A binder for this SCP2 sterol-binding domain-containing protein from Actinomycetes faced a problem of mixed chemistry. Across its helices, strands and loops, the site set greasy side chains beside acidic and basic ones. Covering nonpolar surface pays, but stripping water from a charged group costs energy unless a polar partner takes its place. No experiment was performed, so all the structures and binding effects described here are computed predictions.

Target sequence: MGESKPVFGTLGFYVAMAEALNADPEWAERGKALEATMIYAYGEPINRYFYMRFEGGKVYDVTELSSLEERAAQFVVSGTGESWRAVMQKEVKPATAMATGKLKVKGKQTYLLKNMGAFTRILDVMTSLDPVYE

Starting nanobody (VHH) sequence: QVQLVETGGGLVQPGGSLRLSCTASGFDFKDYTTTWYRQAPGKQRELVAVIQSSGGQPNYTDSVRGRFTISRDNTKNMVYLQMNSLKPEDTAVYYCNVFGSPSWGQGTQVTVSS

Structure prediction before any mutation:
């Protein structure tokens, strides 16, 4: 088996997430109407920003940005490194993290609510990757 | 059915250069981010480089930044990895990949040895 677990808070994690989503039949169904660009922003102490492009139940692009200003996205999900770690280690559910402000979502709220099932599945797949921590 | 083919590997001396190529059948690269990974004997596969569908803003792991260049030619459905200033620690099998494909090619062996 040549595959490794991805490392938390890295570009390799988001590449692995894209691979998992594009192999996931539930995502293909839940995300089939979704067209969105997302930045996943990790605050202190990580300070890294990951961009993903979603369309038609697939992920088409993933890259890392040097700052939030480098590229516009329709949605930004942000939190501290600890907030992201707590979600990834399943100490708090993604929906709860968003509801309590541990993960903050910037973007058009009506579109987010209309597509909440797709956004929730993205986070469920993300947490299922079981990353290693360095 | 997606099939990926990596070519261009070989044996080189430290400081040498190689250019890897990746082509695919069964889909069109131009719509997707494409990646290069490598796997050394006894180690886990690691990400090397990422290039977006447009060809803009490539990203690299720190150990190859400044030495390797990922590029693409969408008219030929090809992705490349130019590897300069090669070091023994770059010895590995190199794989290209595209998001969501469970398929891996056979890879291409790069060996850097004096």
């Amino acid at each position: 088996m040549g595959e490794s677990k991805p490392v938390f808070g890295t570009l390799g994690f988001y590449v692995a997430m894209a691979e998992a989503l594009n192999a996931d039949p539930e995502w293909a169904e839940r995300g089939k109407a979704l067209e969105a660009t997302m930045i996943y922003a990790y605050g202190e102490p990580i300070n890294r920003y990951f961009y993903m492009r979603f369309e038609g139940g697939k992920v088409y692009d993933v890259t890392e940005l040097s700052s939030l200003e480098e590229r516009a996205a329709q949605f930004v999900v942000s939190g501290t490194g600890e907030s992201w770690r707590a979600v990834m280690q399943k100490e708090v559910k993604p929906a709860t993290a968003m509801a309590t402000g541990k993960l903050k979502v910037k973007g058009k709220q009506t579109y987010l609510l209309k597509n909440m099932g797709a956004f929730t599945r993205i986070l469920d797949v993300m947490t299922s990757l079981d990353p290693v921590y360095e | 059915q997606v099939q990926l083919v990596e070519t261009g590997g070989g044996l080189v001396q430290p400081g040498g250069s190689l250019r890897l190529s990746c082509t695919a059948s069964g889909f069109d690269f131009k719509d997707y981010t494409t990646t290069w990974y490598r796997q050394a004997p006894g180690k886990q596969r690691e990400l090397v480089a990422v290039i977006q569908s447009s060809g803009g803003q490539p990203n690299y792991t720190d150990s190859v930044r400044g030495r390797f260049t990922i590029s693409r030619d969408n008219t030929k459905n090809m992705v490349y990895l130019q590897m300069n200033s090669l070091k023994p620690e770059d010895t590995a099998v190199y794989y290209c990949n595209v998001f969501g494909s469970p398929s891996w090619g056979q890879g291409t062996q790069v060996t850097v040895s004096s």

Residues are numbered sequentially along each chain, without an antibody numbering scheme. Substitutions always refer to the binder. Each mutant was built on and compared with the working design, the best sequence up to that point. At first this was the starting nanobody, which could not be placed on the target with confidence.

## Mutant 1: G100Q

G100Q gave a side chain to a CDR3 glycine whose contacts, if any, were unknown. The substitution was predicted to be deleterious, and the binding mode stayed unresolved. Glycine permits backbone angles that other residues resist, so the loop may have needed that freedom, but there was no structure to support the idea.

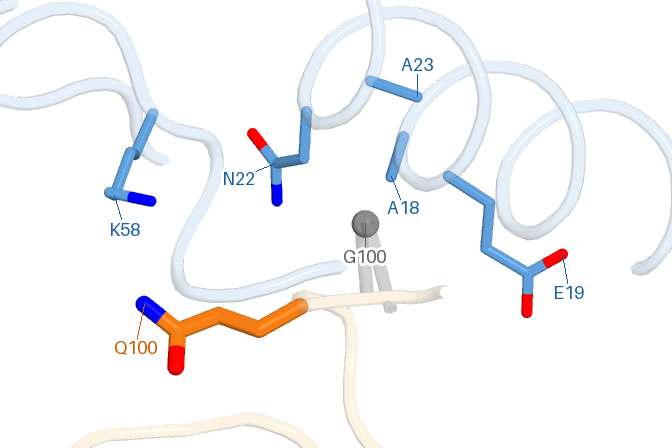
G100Q near target A18, E19 and N22, with the old side chain in gray, the new one in orange and target residues in blue, as in all close-ups. Only one of the repeated predictions is pictured each time, with dashes for its possible hydrogen bonds; the description keeps to bonds found in a majority of the models.

## Mutant 2: T33P

In CDR1, T33P replaced a threonine that had no assignable partners. The mutant was expected to be a weaker binder, and it too lacked a reliable pose. Proline restricts the backbone and has neither an amide hydrogen nor a hydroxyl to donate, any of which could have mattered.

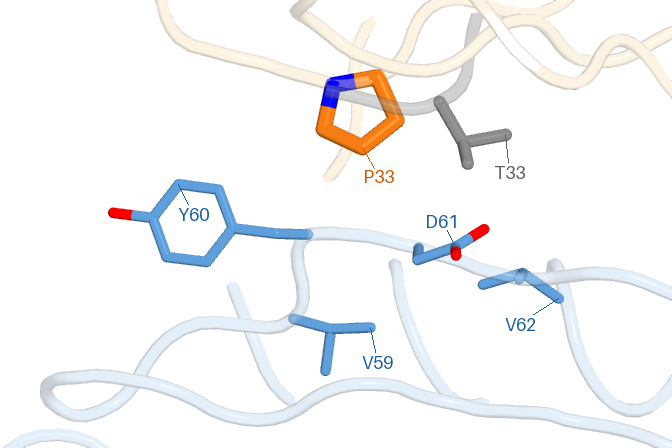
T33P beside target V59, Y60, D61 and V62.

## Mutant 3: S53R/F99Y

S53R/F99Y put a long, positive side chain in CDR2 and added a hydroxyl to an aromatic ring in CDR3. Neither original residue had known contacts. The pair was predicted to destabilize the complex. No clear interface emerged, and the effect could not be divided between the two substitutions.

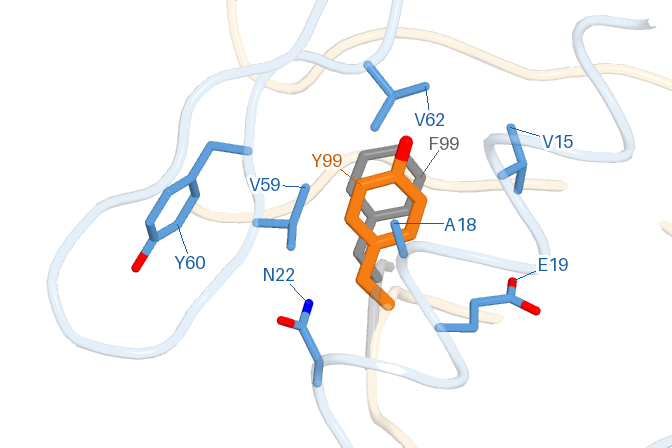
The F99Y substitution with target V15, A18, E19, V59 and V62 among its neighbors.

## Mutant 4: V50Y

V50Y exchanged a small CDR2 valine, also without defined contacts, for a large aromatic residue. This was predicted to be deleterious. The nanobody's placement remained uncertain, so crowding by the ring was only a possible explanation.

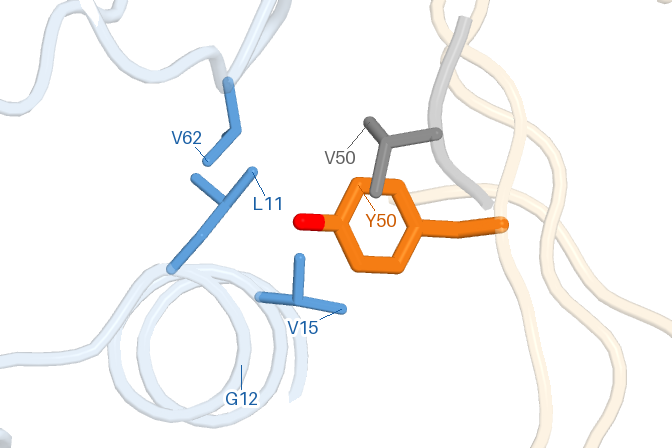
V50Y near target L11, G12, V15 and V62.

## Mutant 5: F99W

F99W enlarged the CDR3 ring, whose partners were still unknown. A weaker binder was expected, again without a dependable pose. Extra aromatic surface helps only where the target has room for it, and here it may have had none.

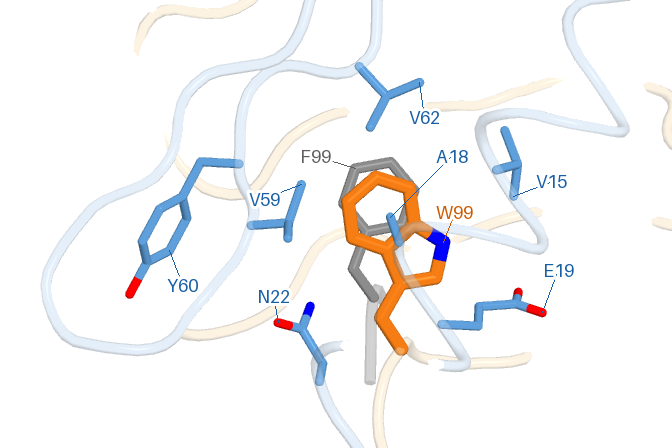
F99W near target V15, A18, E19, V59 and V62.

## Mutant 6: F99L

F99L traded the same unplaced phenylalanine for a smaller aliphatic side chain. The substitution was predicted to stabilize the complex greatly, and the mutant became the working design.

A confident pose now appeared, with binder L99 packed against A18 on a target helix and V59 and D61 on a target strand. Leucine probably supplied nonpolar surface in a shape that fitted between these elements, where the rigid rings of phenylalanine, tyrosine and tryptophan may have been too bulky.

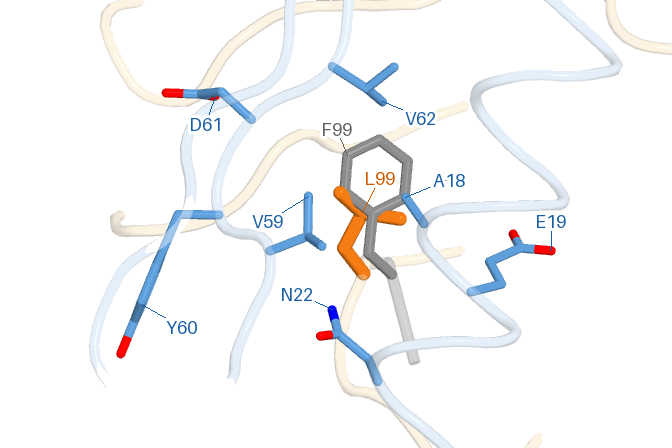
F99L with target A18, V59, D61 and surrounding residues.

## Mutant 7: L99I

L99I swapped the leucine lying against target A18, V59 and D61 for its isomer. The change was predicted to be strongly deleterious, and the defined pose vanished. Isoleucine is as large and about as hydrophobic as leucine, but it branches one carbon closer to the backbone. The position therefore appeared to select for shape as well as greasiness.

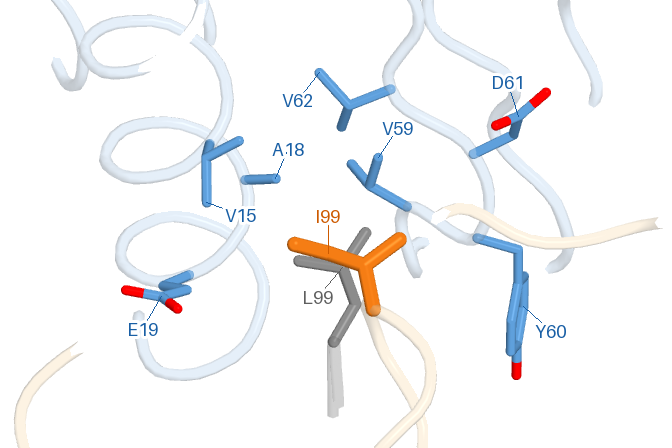
L99I near target V15, A18, V59, D61 and V62.

## Mutant 8: V50G/N59F

V50G/N59F altered two CDR2 residues that both rested on target L11. Binder N59 also lay against target E64 and hydrogen-bonded to target T63 and the E64 backbone. The double mutant was expected to be a much weaker binder, and it could not be positioned reliably. Glycine removed a nonpolar side chain, while phenylalanine replaced a hydrogen-bonding amide with a bulky ring. Either change, or both, could have been responsible.

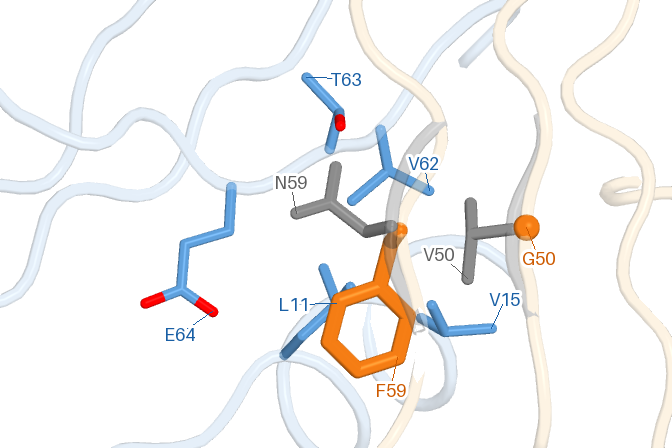
V50G/N59F overlaid on the working design's pose, with target L11, V15, V62, T63 and E64.

## Mutant 9: D31L

D31L removed a negative charge from CDR1. The aspartate had packed against target Y60, and its backbone had hydrogen-bonded to target R53. The substitution was predicted to be neutral and was not adopted. Leucine kept the contact with target Y60, although the backbone bond was no longer seen. The carboxylate thus seemed dispensable, and a greasier side chain offered no net gain.

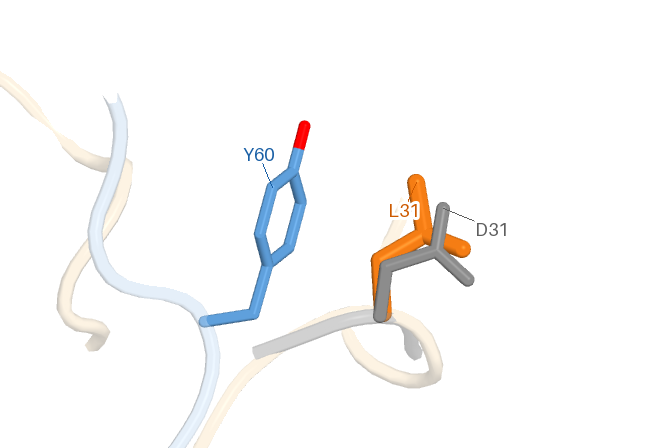
D31L beside target Y60.

## Mutant 10: Q52N

Q52N shortened a CDR2 glutamine by one methylene. That glutamine had lain across target D61 and T63 and hydrogen-bonded to target R71. The mutant was predicted to destabilize the complex severely, and no trustworthy pose remained. Since the amide was retained, reach was the likely problem: asparagine may have been too short to cover the same surface.

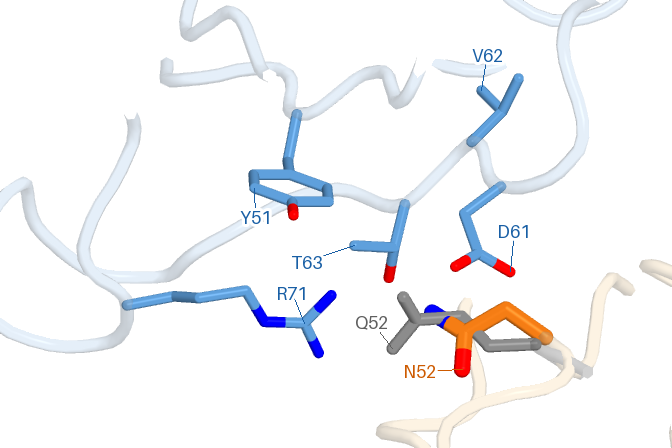
Q52N among target Y51, D61, V62, T63 and R71.

## Mutant 11: Q52M

Q52M replaced the same glutamine, with its packing on target D61 and T63 and its bond to target R71, by a nonpolar residue of similar length. It was predicted to be highly beneficial and was carried forward alongside F99L.

Methionine gave up the hydrogen bond but packed against target Y51, D61, T63 and R71. Elsewhere, the backbone of binder T33 gained a hydrogen bond to target D61, and binder V50 and Q57 came to rest on target T63. Hydrogen bonds from binder N59 to target T63 and from binder N97 to target E19 were lost. Even charged residues present nonpolar carbon along their stems, and a long, flexible methionine probably covered this surface, and the tyrosine ring, better than an amide could.

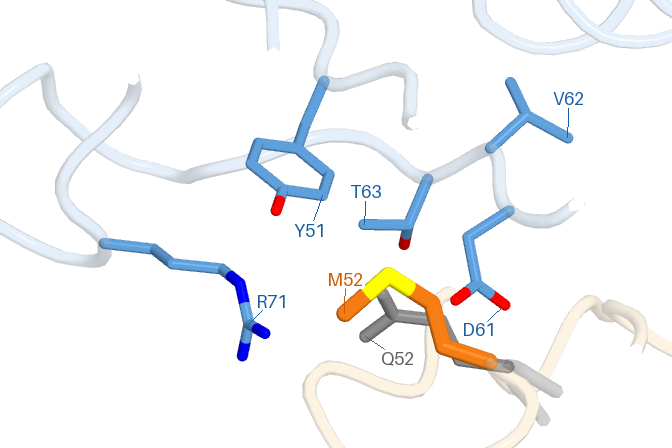
Q52M among target Y51, D61, V62, T63 and R71.

## Mutant 12: T33I

T33I changed a heavily engaged CDR1 residue. The threonine's backbone hydrogen-bonded to the backbone of target Y60 and to target D61. Its side chain bonded to target D61 and the V62 backbone, and it packed on both residues. The mutant was expected to be a far weaker binder, and its binding mode could not be resolved. Isoleucine kept threonine's branching but added bulk and lacked the hydroxyl, probably leaving polar target groups without a partner. Proline, tried earlier, had lacked that hydroxyl too.

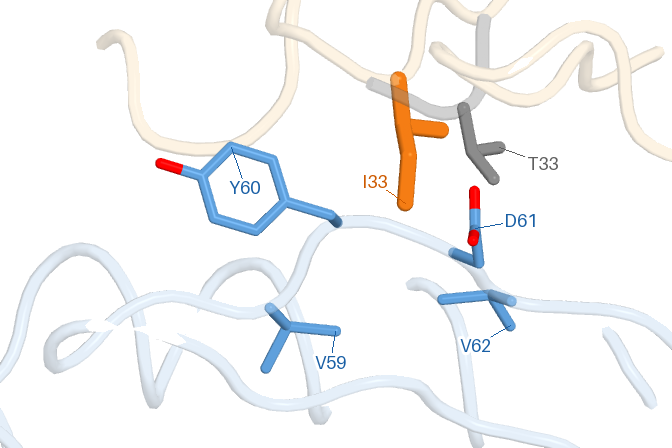
T33I beside target V59, Y60, D61 and V62.

## Mutant 13: T33D/S53F

T33D/S53F replaced that threonine, bonded along target Y60 to V62, together with a CDR2 serine that hydrogen-bonded to target D61 through both backbone and side chain. The combination was predicted to be very deleterious, and confidence in the pose was lost. Aspartate would have set a negative charge beside target D61, and phenylalanine had no hydroxyl to offer it. Both were plausible causes, but neither was tested alone.

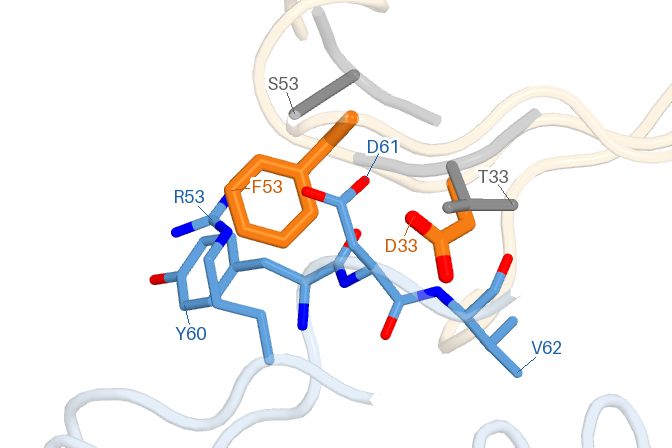
T33D/S53F overlaid on the working design's pose, with target R53, Y60, D61 and V62.

## Mutant 14: L99Q

L99Q put a polar amide in place of the CDR3 leucine, which by now touched target V62 as well as A18, V59 and D61. It was predicted to destabilize the complex markedly.

The nanobody shifted on the target. Glutamine packed on target D61 and V62 and hydrogen-bonded to their backbone, but no longer touched A18 or V59. Binder S54 gained a bond to target R71, while binder D31 and Y32 left target Y60 and binder D31 lost its backbone bond to target R53. The new hydrogen bonds apparently could not repay the loss of nonpolar fit and CDR1 contacts.

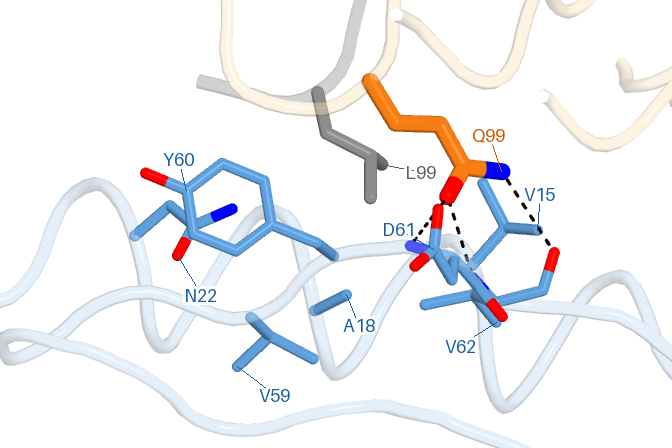
L99Q near target A18, V59, Y60, D61 and V62.

## Mutant 15: M52K

M52K introduced a positive charge where methionine packed against target Y51, D61, T63 and R71. A much weaker binder was expected, and no credible pose was found. Lysine had the length and might have paired with target D61, but its charge would also have been close to target R71 and partly shielded from water. Together with the other variants, this suggested a preference for a long, uncharged side chain.

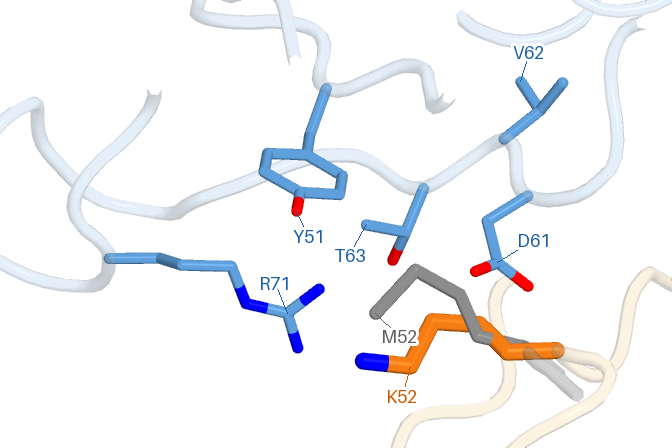
M52K among target Y51, D61, V62, T63 and R71.

## Mutant 16: D31R/S54D

D31R/S54D reversed a charge in CDR1 and added one in CDR2. Binder D31 had touched target Y60 and bonded through its backbone to target R53, whereas binder S54 had made no consistent contact. The pair was predicted to be beneficial, and both substitutions joined the working design.

Binder R31 preserved the aspartate's contacts and added a hydrogen bond to target Y60. Binder D54 formed a salt bridge with target R71. Some packing disappeared: binder T33 on target D61, binder R45 on target M1 and binder Q57 on target T63. The new polar pairings probably outweighed these losses, although neither substitution could be credited separately.

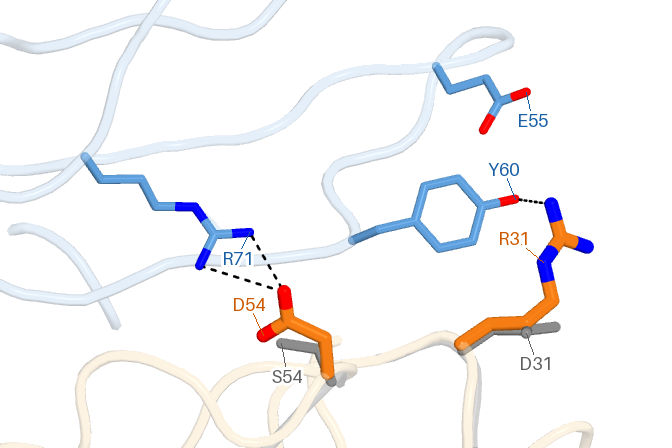
D31R/S54D with target E55, Y60 and R71.

## Mutant 17: G56L

G56L added a nonpolar side chain to a CDR2 glycine that only grazed target R71. The effect was predicted to be neutral, so the glycine stayed. Leucine made similarly marginal contact with that arginine, while binder T33 regained its packing on target D61. The added side chain seemingly found little surface to cover.

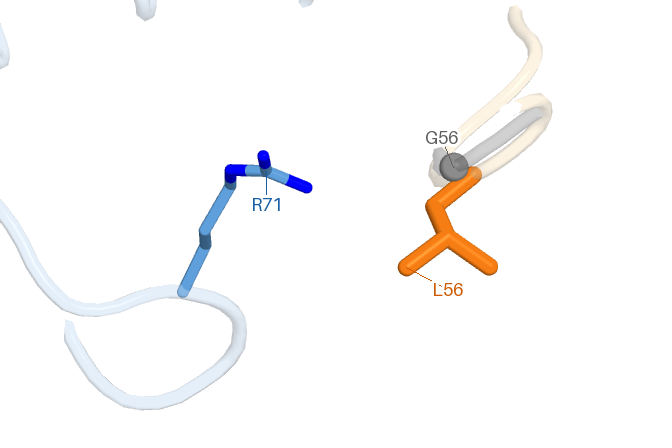
G56L near target R71.

## Mutant 18: N97A

N97A trimmed a CDR3 asparagine that just brushed target E19. The mutant was expected to bind about as well as the working design and was not kept. Alanine had no persistent contact with the target, suggesting that the asparagine had contributed little at this stage.

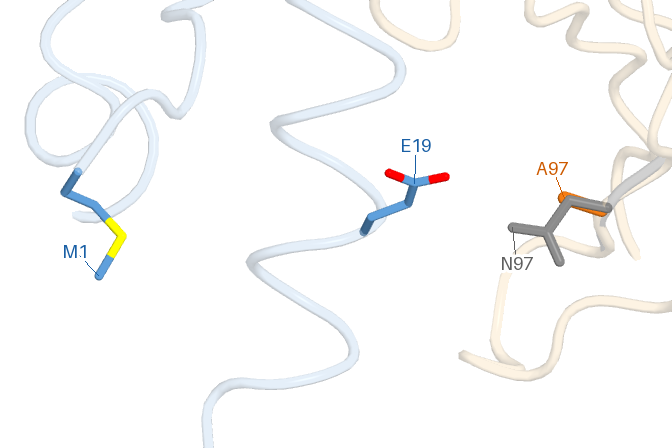
N97A with target M1 and E19.

## The resulting design

The best design overall was mutant 16, which carried D31R/Q52M/S54D/F99L. It had a confidently modelled interface and was expected to be a far stronger binder than the starting nanobody.

Final sequence: QVQLVETGGGLVQPGGSLRLSCTASGFDFKRYTTTWYRQAPGKQRELVAVIMSDGGQPNYTDSVRGRFTISRDNTKNMVYLQMNSLKPEDTAVYYCNVLGSPSWGQGTQVTVSS

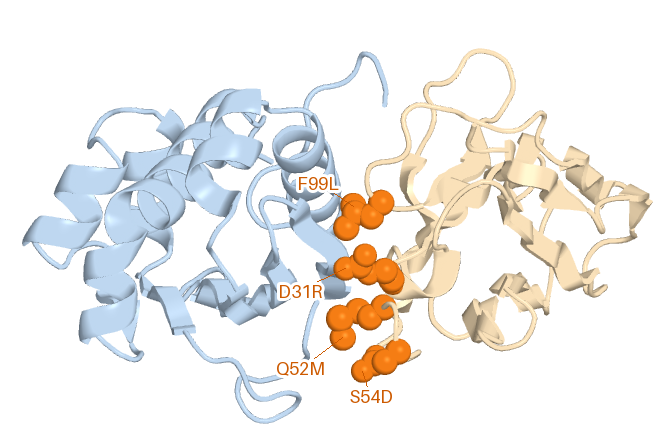
The whole final complex, with the target in pale blue, the binder in pale orange and the side chains that differ from the start as orange spheres.

## What the predictions favored

The interface centered on the target strand from V59 to T63, and the largest predicted gains came from fitting nonpolar side chains against it. At binder position 99, the predictions favored leucine, which bridged that strand and target A18. Aromatic rings, isoleucine and glutamine all fared worse. At binder position 52, they favored a long, uncharged methionine reaching target Y51 and R71, over glutamine, the shorter asparagine or the charged lysine.

Between these anchors, the predictions favored keeping the small hydroxyl residues T33 and S53 of the binder as partners for target D61. Every mutant that put bulk, charge or proline there did worse, though position 53 was never varied alone. Toward the edges, binder R31 and D54 were favored as a pair, engaging target Y60 and R71.

Binder V50 and N59 lay on target L11 and were best left unchanged among the variants tried. Further contacts came from binder Y32 on target Y60, binder Q57 on target T63 and the loop beyond it, and the framework residues Q44 and L47 on target E3, S4, L11 and V15, but none of these was varied. Leucine at binder position 31 or 56 and alanine at 97 made no predicted difference. Overall, the predictions favored closely fitted nonpolar anchors with intact hydrogen bonds along the strand, and gave no reward for simply adding bulk.